The target was a LytTR family transcriptional regulator DNA-binding domain-containing protein from Eubacteriales.

Target sequence: MEKFAVKTKNKVYVVKFKDVVFFEKDLRKIIIHMKTGNIEFYGRFTELKPHLDERFLYCHRSYIINMDEIIVMGDGKIYVSSNDCIFFGRETYRKARKKFLRYLSKKFGKII

Starting minibinder: NRRQLERILRRYINQFRRILRFLRYYVRRFLNGPDVEEEDEAAEEEAEEAAEAGLNPFSLEGIMETLRDILDLREMIRSVYRDIQRL

In silico complex, binder last:
């Protein structure tokens, strides 16, 4: 199953992994940034994470990023397909970069 | 480009201000009880909605998470500001 369900106050959404660009946490809300539009709900990343697969990079307390939607990673930041850019602190960026390069290596083999 | 970086910076600063307003509401509520000032109505509504979803924003854990969010935003803001200065 490459999807999950989320319940808000008024609606239940079925969210396909391929449609997610990244998750963002803002205070107590999770914002699902999708190609098809955003969904907001109250929740914790710890409850979301077991429903996600290996394409998702958990690199920051406030962000989970679909690595298939990363266009460029460099200079302390990540650009994604939705034209959003996410900035990191130095140590967080180092860890994220290491995980992303490992993911790319598995998917494409050697990185030129 | 400068315009994109300035939009991102404004977004992070607005998130930071929102967190500060929530913390002020929390402290005031802790010290003075649940009476709500007009300036705190948005923070109260967010807290009530979170509570309905089963989250406790007033727990020690909740407050510590909010403080960590501030530290993270500080680093993100510094990073964007540095990039703007290089233009």
């Amino acid at each position: 199953m490459e999807k999950f369900a989320v319940k808000t106050k008024n609606k239940v959404y079925v969210v396909k992994f391929k449609d997610v660009v990244f998750f963002e946490k803002d205070l107590r809300k999770i914002i699902i940034h999708m190609k098809t539009g955003n969904i907001e709900f109250y929740g914790r990343f710890t409850e979301l994470k077991p429903h996600l697969d290996e394409r998702f990079l958990y690199c920051h307390r406030s962000y989970i990023i679909n690595m298939d939607e990363i266009i460029v990673m460099g200079d302390g930041k990540i650009y994604v397909s939705s034209n959003d850019c996410i900035f990191f602190g130095r140590e967080t960026y180092r860890k994220a970069r290491k995980k992303f390069l490992r993911y790319l290596s598995k998917k494409f083999g050697k990185i030129i | 480009n400068r315009r994109q970086l300035e939009r991102i910076l404004r977004r992070y600063i607005n998130q930071f201000r929102r967190i500060l307003r929530f913390l002020r509401y929390y402290v005031r509520r802790f010290l003075n009880g649940p009476d709500v000032e007009e300036e705190d109505e948005a923070a109260e509504e967010e807290a009530e909605e979170a509570a309905e979803a089963g989250l406790n924003p007033f727990s020690l854990e909740g407050i510590m998470e909010t403080l960590r969010d501030i530290l993270d935003l500080r680093e993100m803001i510094r990073s964007v500001y540095r990039d703007i200065q290089r233009l």

Nothing was measured: all structures and effects on binding are a model's predictions.

The first mutant, F22W+L55Y, was expected to reduce affinity relative to the starting design. In the binder's first helix, W22 reached target L27 and R28, where F22 had made no lasting contact. In the binder's loop, Y55 kept leucine's packing against target Y42 and added G43 and a hydrogen bond to E47, but left R44. Neither replacement could be blamed separately, and the starting design remained the current lead.

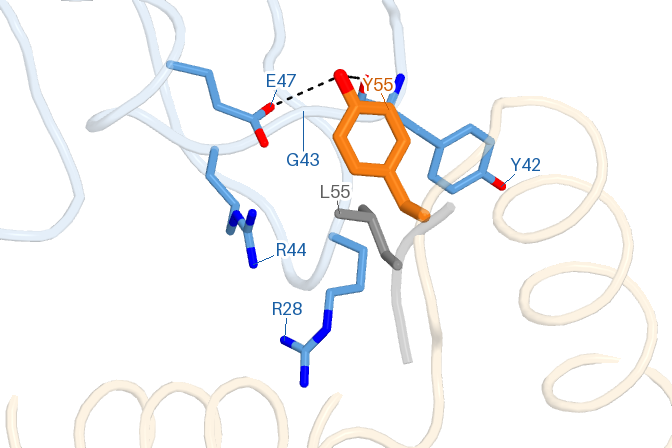
L55Y beside target R28, Y42, G43, R44 and E47, with the old side chain gray, the new one orange and target residues blue. Here and below, any dashes link polar atoms that lie close in one sampled model; the text counts only contacts that most of the models share.

Q15M, in the first helix, was predicted to be severely damaging. Q15 had hydrogen-bonded to target E24, and with methionine the model could not place the binder reliably. A nonpolar side chain probably left that carboxylate without a partner.

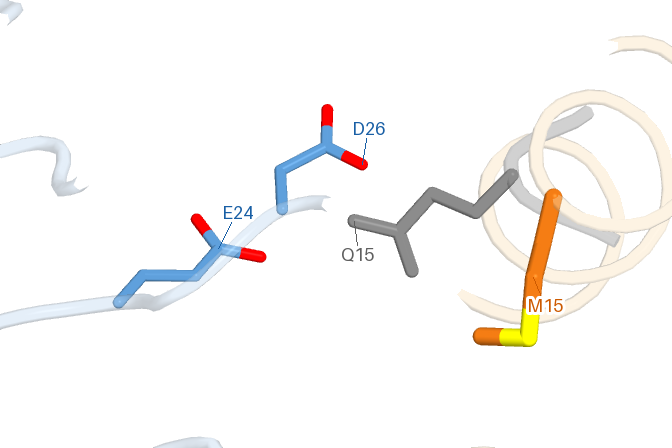
Q15M overlaid on the earlier design's pose, with target E24 and D26.

Q15R was expected to enhance affinity and became the current lead. Where glutamine had hydrogen-bonded to target E24, arginine formed salt bridges with E24 and D26 and a hydrogen bond to Y63. Binder R11 also paired with target D84. A long, positive side chain seemed well suited to this acidic patch.

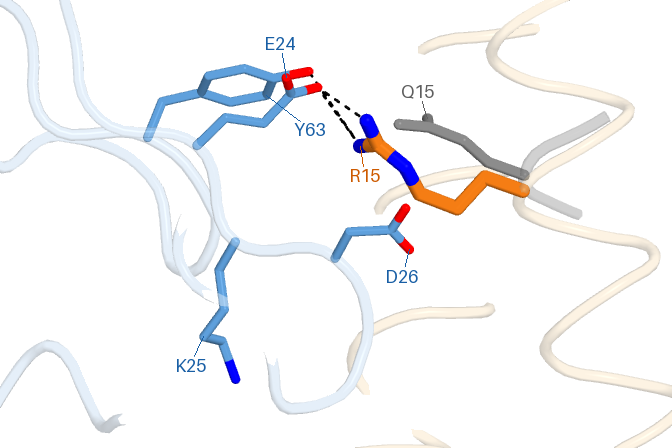
Q15R with target E24, K25, D26 and Y63.

The R15V mutant was far less likely to bind, by the model. No dependable binding arrangement emerged. Short, branched and nonpolar, valine could supply neither arginine's salt bridges to target E24 and D26 nor its hydrogen bond to Y63.

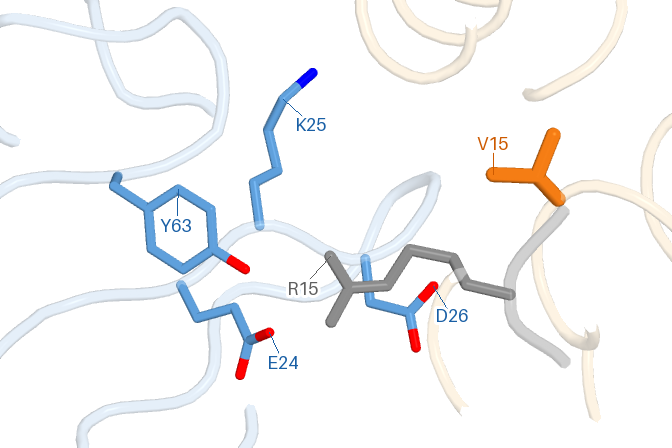
R15V overlaid on the earlier design's pose, with target E24, K25, D26 and Y63.

L55K was computed to be unfavorable. The loop leucine had rested against target Y42, G43 and R44, whereas lysine retained only G43, and binder R15 lost its salt bridge to target D26. Lysine probably covered this surface less well, and its charge may have been unwelcome near R44.

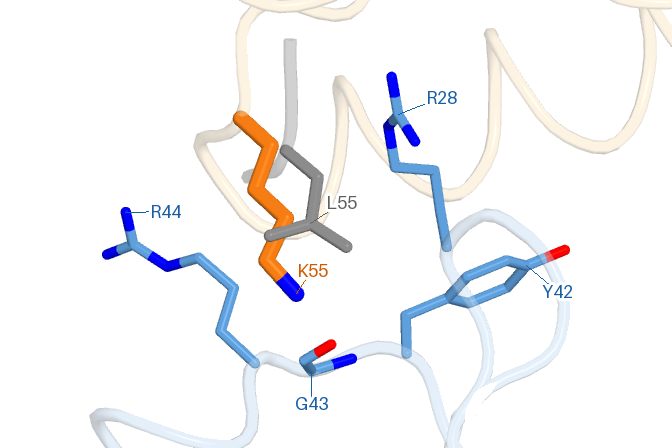
L55K with target R28, Y42, G43 and R44.

For E46V+M76W, the model predicted a large reduction in affinity. Binder E46, in the second helix, had only grazed target L27 and Y42, while M76, in the third, had packed against target Y63. The mutant's placement was uncertain. Tryptophan may have been too bulky, but the loss of the glutamate could also have been responsible.

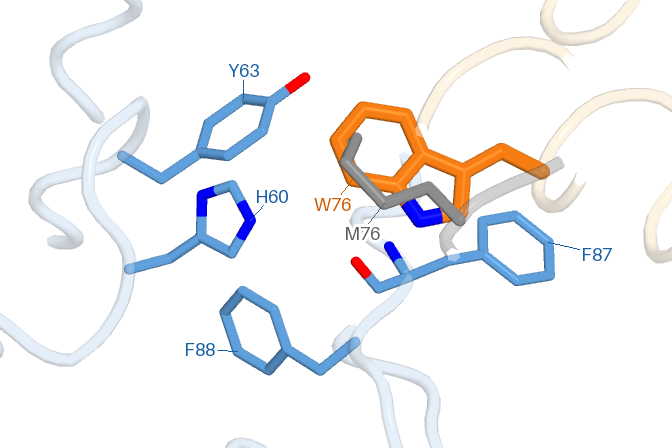
M76W with target H60, Y63, F87 and F88.

Q4N was predicted to be tolerated, with about the same affinity. Near the start of the first helix, Q4 had only brushed target Y79, N83 and C85, and the shorter asparagine made no persistent contact. There was apparently little to lose here, and the current lead still carried Q15R alone.

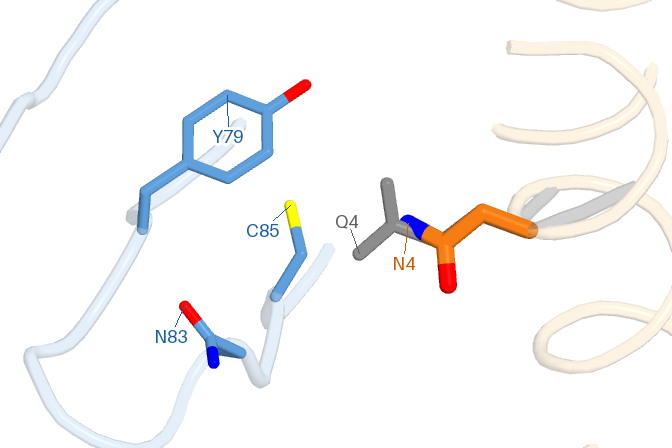
Q4N with target Y79, N83 and C85.

Y12M was expected to reduce affinity. From the first helix, tyrosine had both packed against target F87 and hydrogen-bonded to its backbone. Methionine, with neither ring nor hydroxyl, hardly reached it. Binder Q4 gained a hydrogen bond to the backbone of target N83, but R15 lost its bond to target Y63, and binder R68 came close to the like-charged target R61.

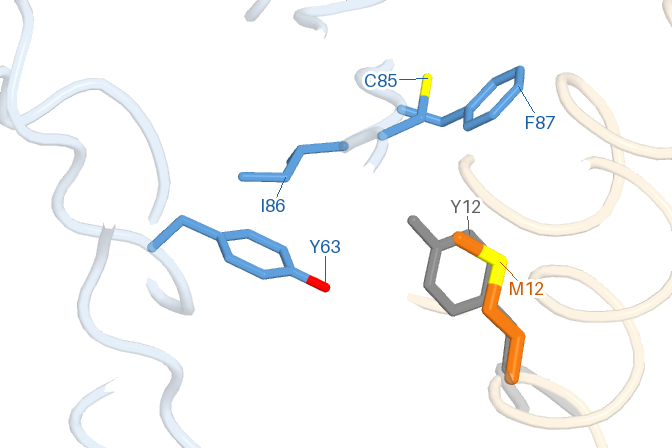
Y12M with target Y63, C85, I86 and F87.

With R15A, the design was less likely to bind, by the model. Alanine gave up arginine's interactions with target E24, D26 and Y63 and offered nothing lasting in return. The penalty was milder than with valine, perhaps because alanine favors a helix and puts less nonpolar bulk beside the acidic residues.

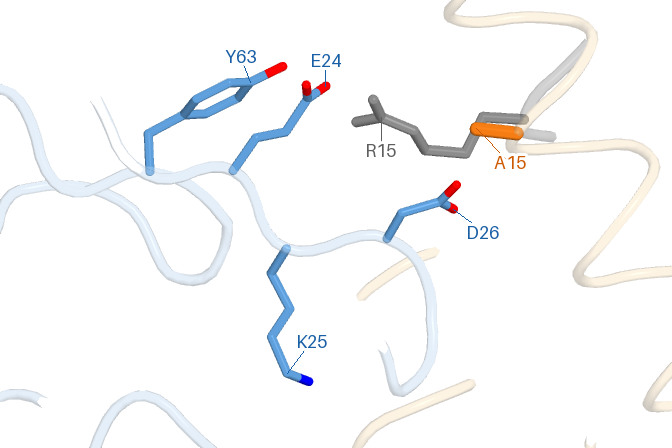
R15A with target E24, K25, D26 and Y63.

R18H+I19Y, both in the first helix, was predicted to be advantageous and became the current lead, with R15 retained. Histidine lost R18's salt bridge to target D26. Where isoleucine had simply packed against target L27, tyrosine lay against D26 and L27 and hydrogen-bonded to D26 and the L27 backbone. Binder F22 also reached target L27 and binder E46 bonded to target Y42, although the R11 salt bridge to target D84 and the R15 bond to target Y63 disappeared. The contacts pointed to tyrosine as the source of the gain, but this mutant alone could not establish that.

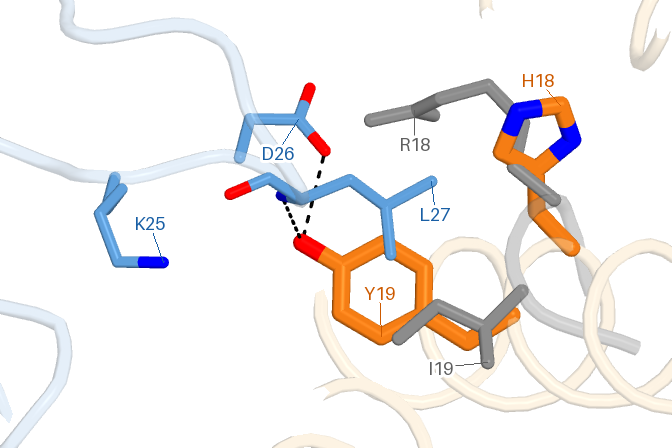
R18H+I19Y with target K25, D26 and L27.

D69Q, in the third helix, was computed to be strongly unfavorable. Aspartate had formed a salt bridge with target R61, whereas neutral glutamine hydrogen-bonded to it and packed against it. The binder shifted, and Y19 lost its hydrogen bonds to target D26 and L27. New salt bridges from binder R11 to target E24 and D26 apparently did not compensate.

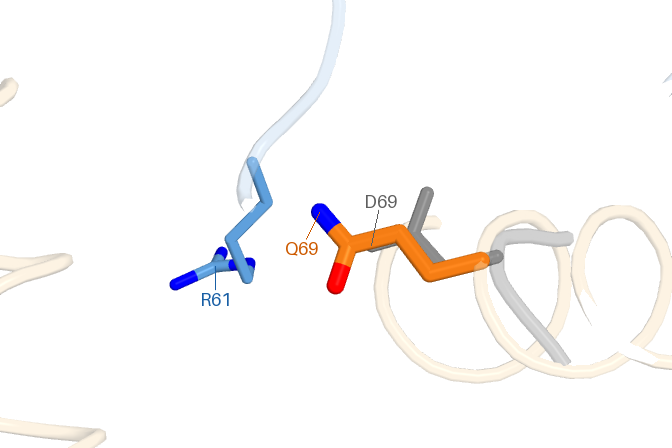
D69Q with target R61, the old binder overlaid on the new pose.

D69M was expected to reduce affinity sharply. Methionine traded the salt bridge to target R61 for packing alone. The binder again moved and Y19 lost the same hydrogen bonds, while Q4 and R11 found other partners. Both replacements suggested that a short, acidic side chain at 69 helped hold the whole binder in position.

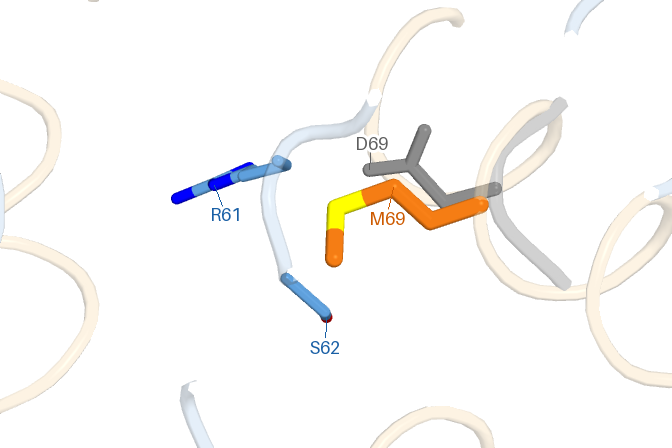
D69M with target R61 and S62, the old binder overlaid on the new pose.

H18R was computed to be favorable and was carried forward. Histidine had made no sustained contact, while the restored arginine, longer and reliably charged, regained the salt bridge to target D26. Binder E46 also packed against target L27. This new current lead differed from the Q15R mutant only by I19Y, so the earlier predicted gain could be credited to tyrosine.

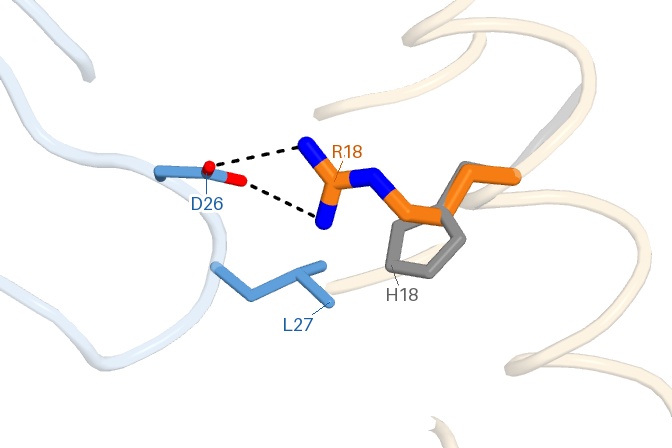
H18R with target D26 and L27.

A50V, in the second helix, left predicted affinity essentially unchanged. Alanine had packed against target R28, and valine reached Y42 as well. Binder E49 gained a hydrogen bond to target Y42, but both E49 and E52 lost their salt bridges to target K9. Gains and losses may have cancelled, and A50 was kept.

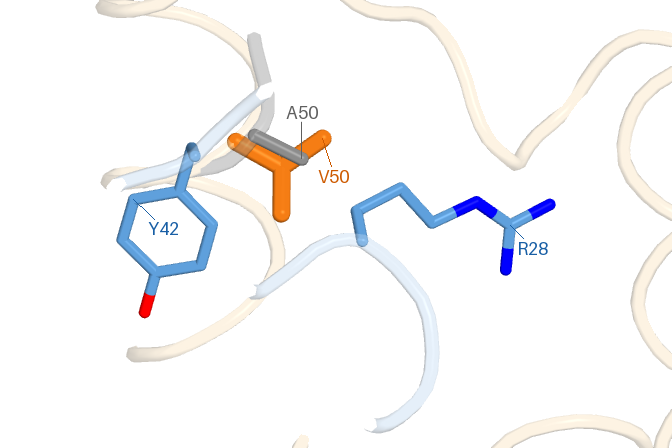
A50V with target R28 and Y42.

The loop replacement P57T was predicted to be tolerated and was not carried forward. Proline had rested against target R28, which threonine only skimmed, and binder E65 lost its salt bridge to the same arginine. The contacts did not explain why these losses cost so little.

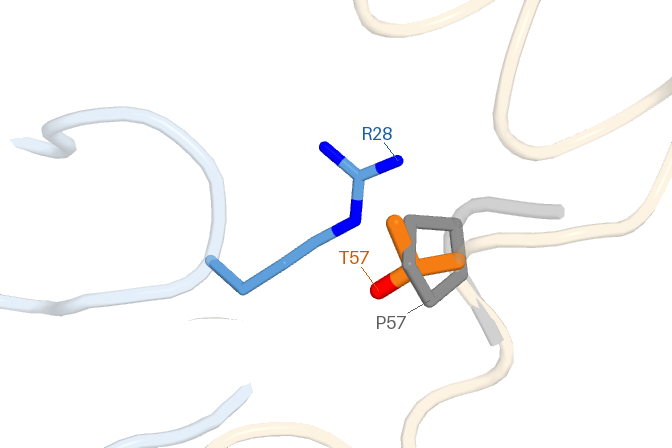
P57T with target R28.

D83F, late in the third helix, made binding less likely, by the model. Aspartate had paired with target K77 and packed against F87. Phenylalanine touched target D75, K77 and F87 but could not form the salt bridge. Binder Y12 also lost its packing on target F87, and binder E65 its salt bridge to target R28. Extra nonpolar surface seemed a poor exchange for the charge pair.

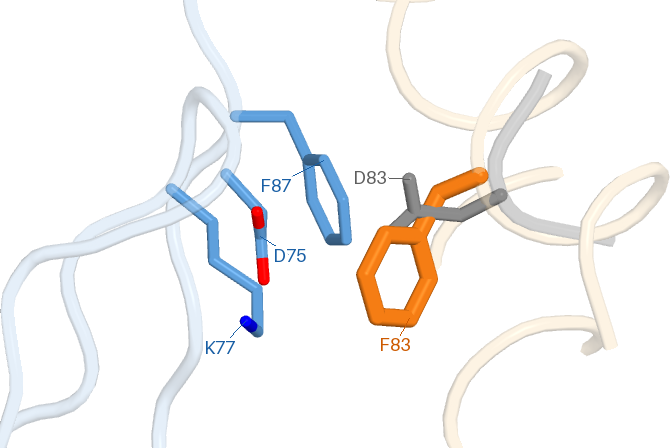
D83F with target D75, K77 and F87.

The best design overall carried Q15R+I19Y. It was expected to bind far better than the starting design, and its interface was modelled with confidence.

Final minibinder: NRRQLERILRRYINRFRRYLRFLRYYVRRFLNGPDVEEEDEAAEEEAEEAAEAGLNPFSLEGIMETLRDILDLREMIRSVYRDIQRL

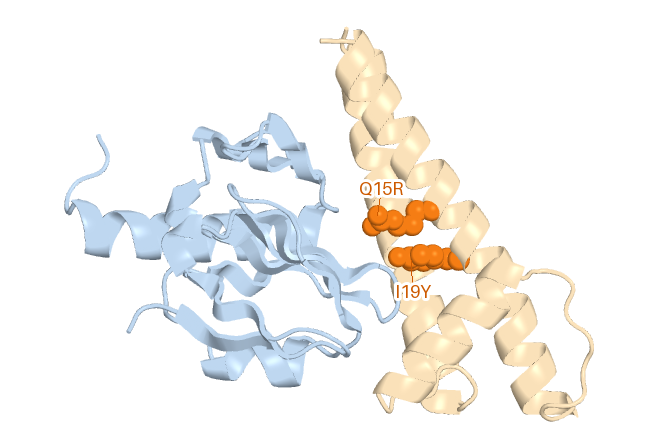
The whole final complex, with the target pale blue, the binder pale orange and the side chains that differ from the start shown as orange spheres.

The predictions favored a first helix that met target E24 and D26 with arginines at binder positions 15 and 18. They also favored tyrosines that combined packing with hydrogen bonding: Y19 at target D26 and L27, and Y12 at target F87. Binder L5, I8, S79 and V80 packed around F87 too, though they were never varied. In the third helix, the model preferred aspartate at 69, facing target R61, and at 83, facing target K77. In the loop, leucine at 55 suited the surface formed by target Y42, G43 and R44, while binder positions 4, 50 and 57 accepted the modest changes tried.

The predictions argued most strongly against nonpolar residues at 15, neutral residues at 69 and the E46V+M76W combination. They also disfavored methionine at 12, histidine at 18, lysine at 55, phenylalanine at 83 and F22W+L55Y. Touching more of the target was not enough in itself: the favored replacements supplied a complementary charge or hydrogen bonds along with their packing.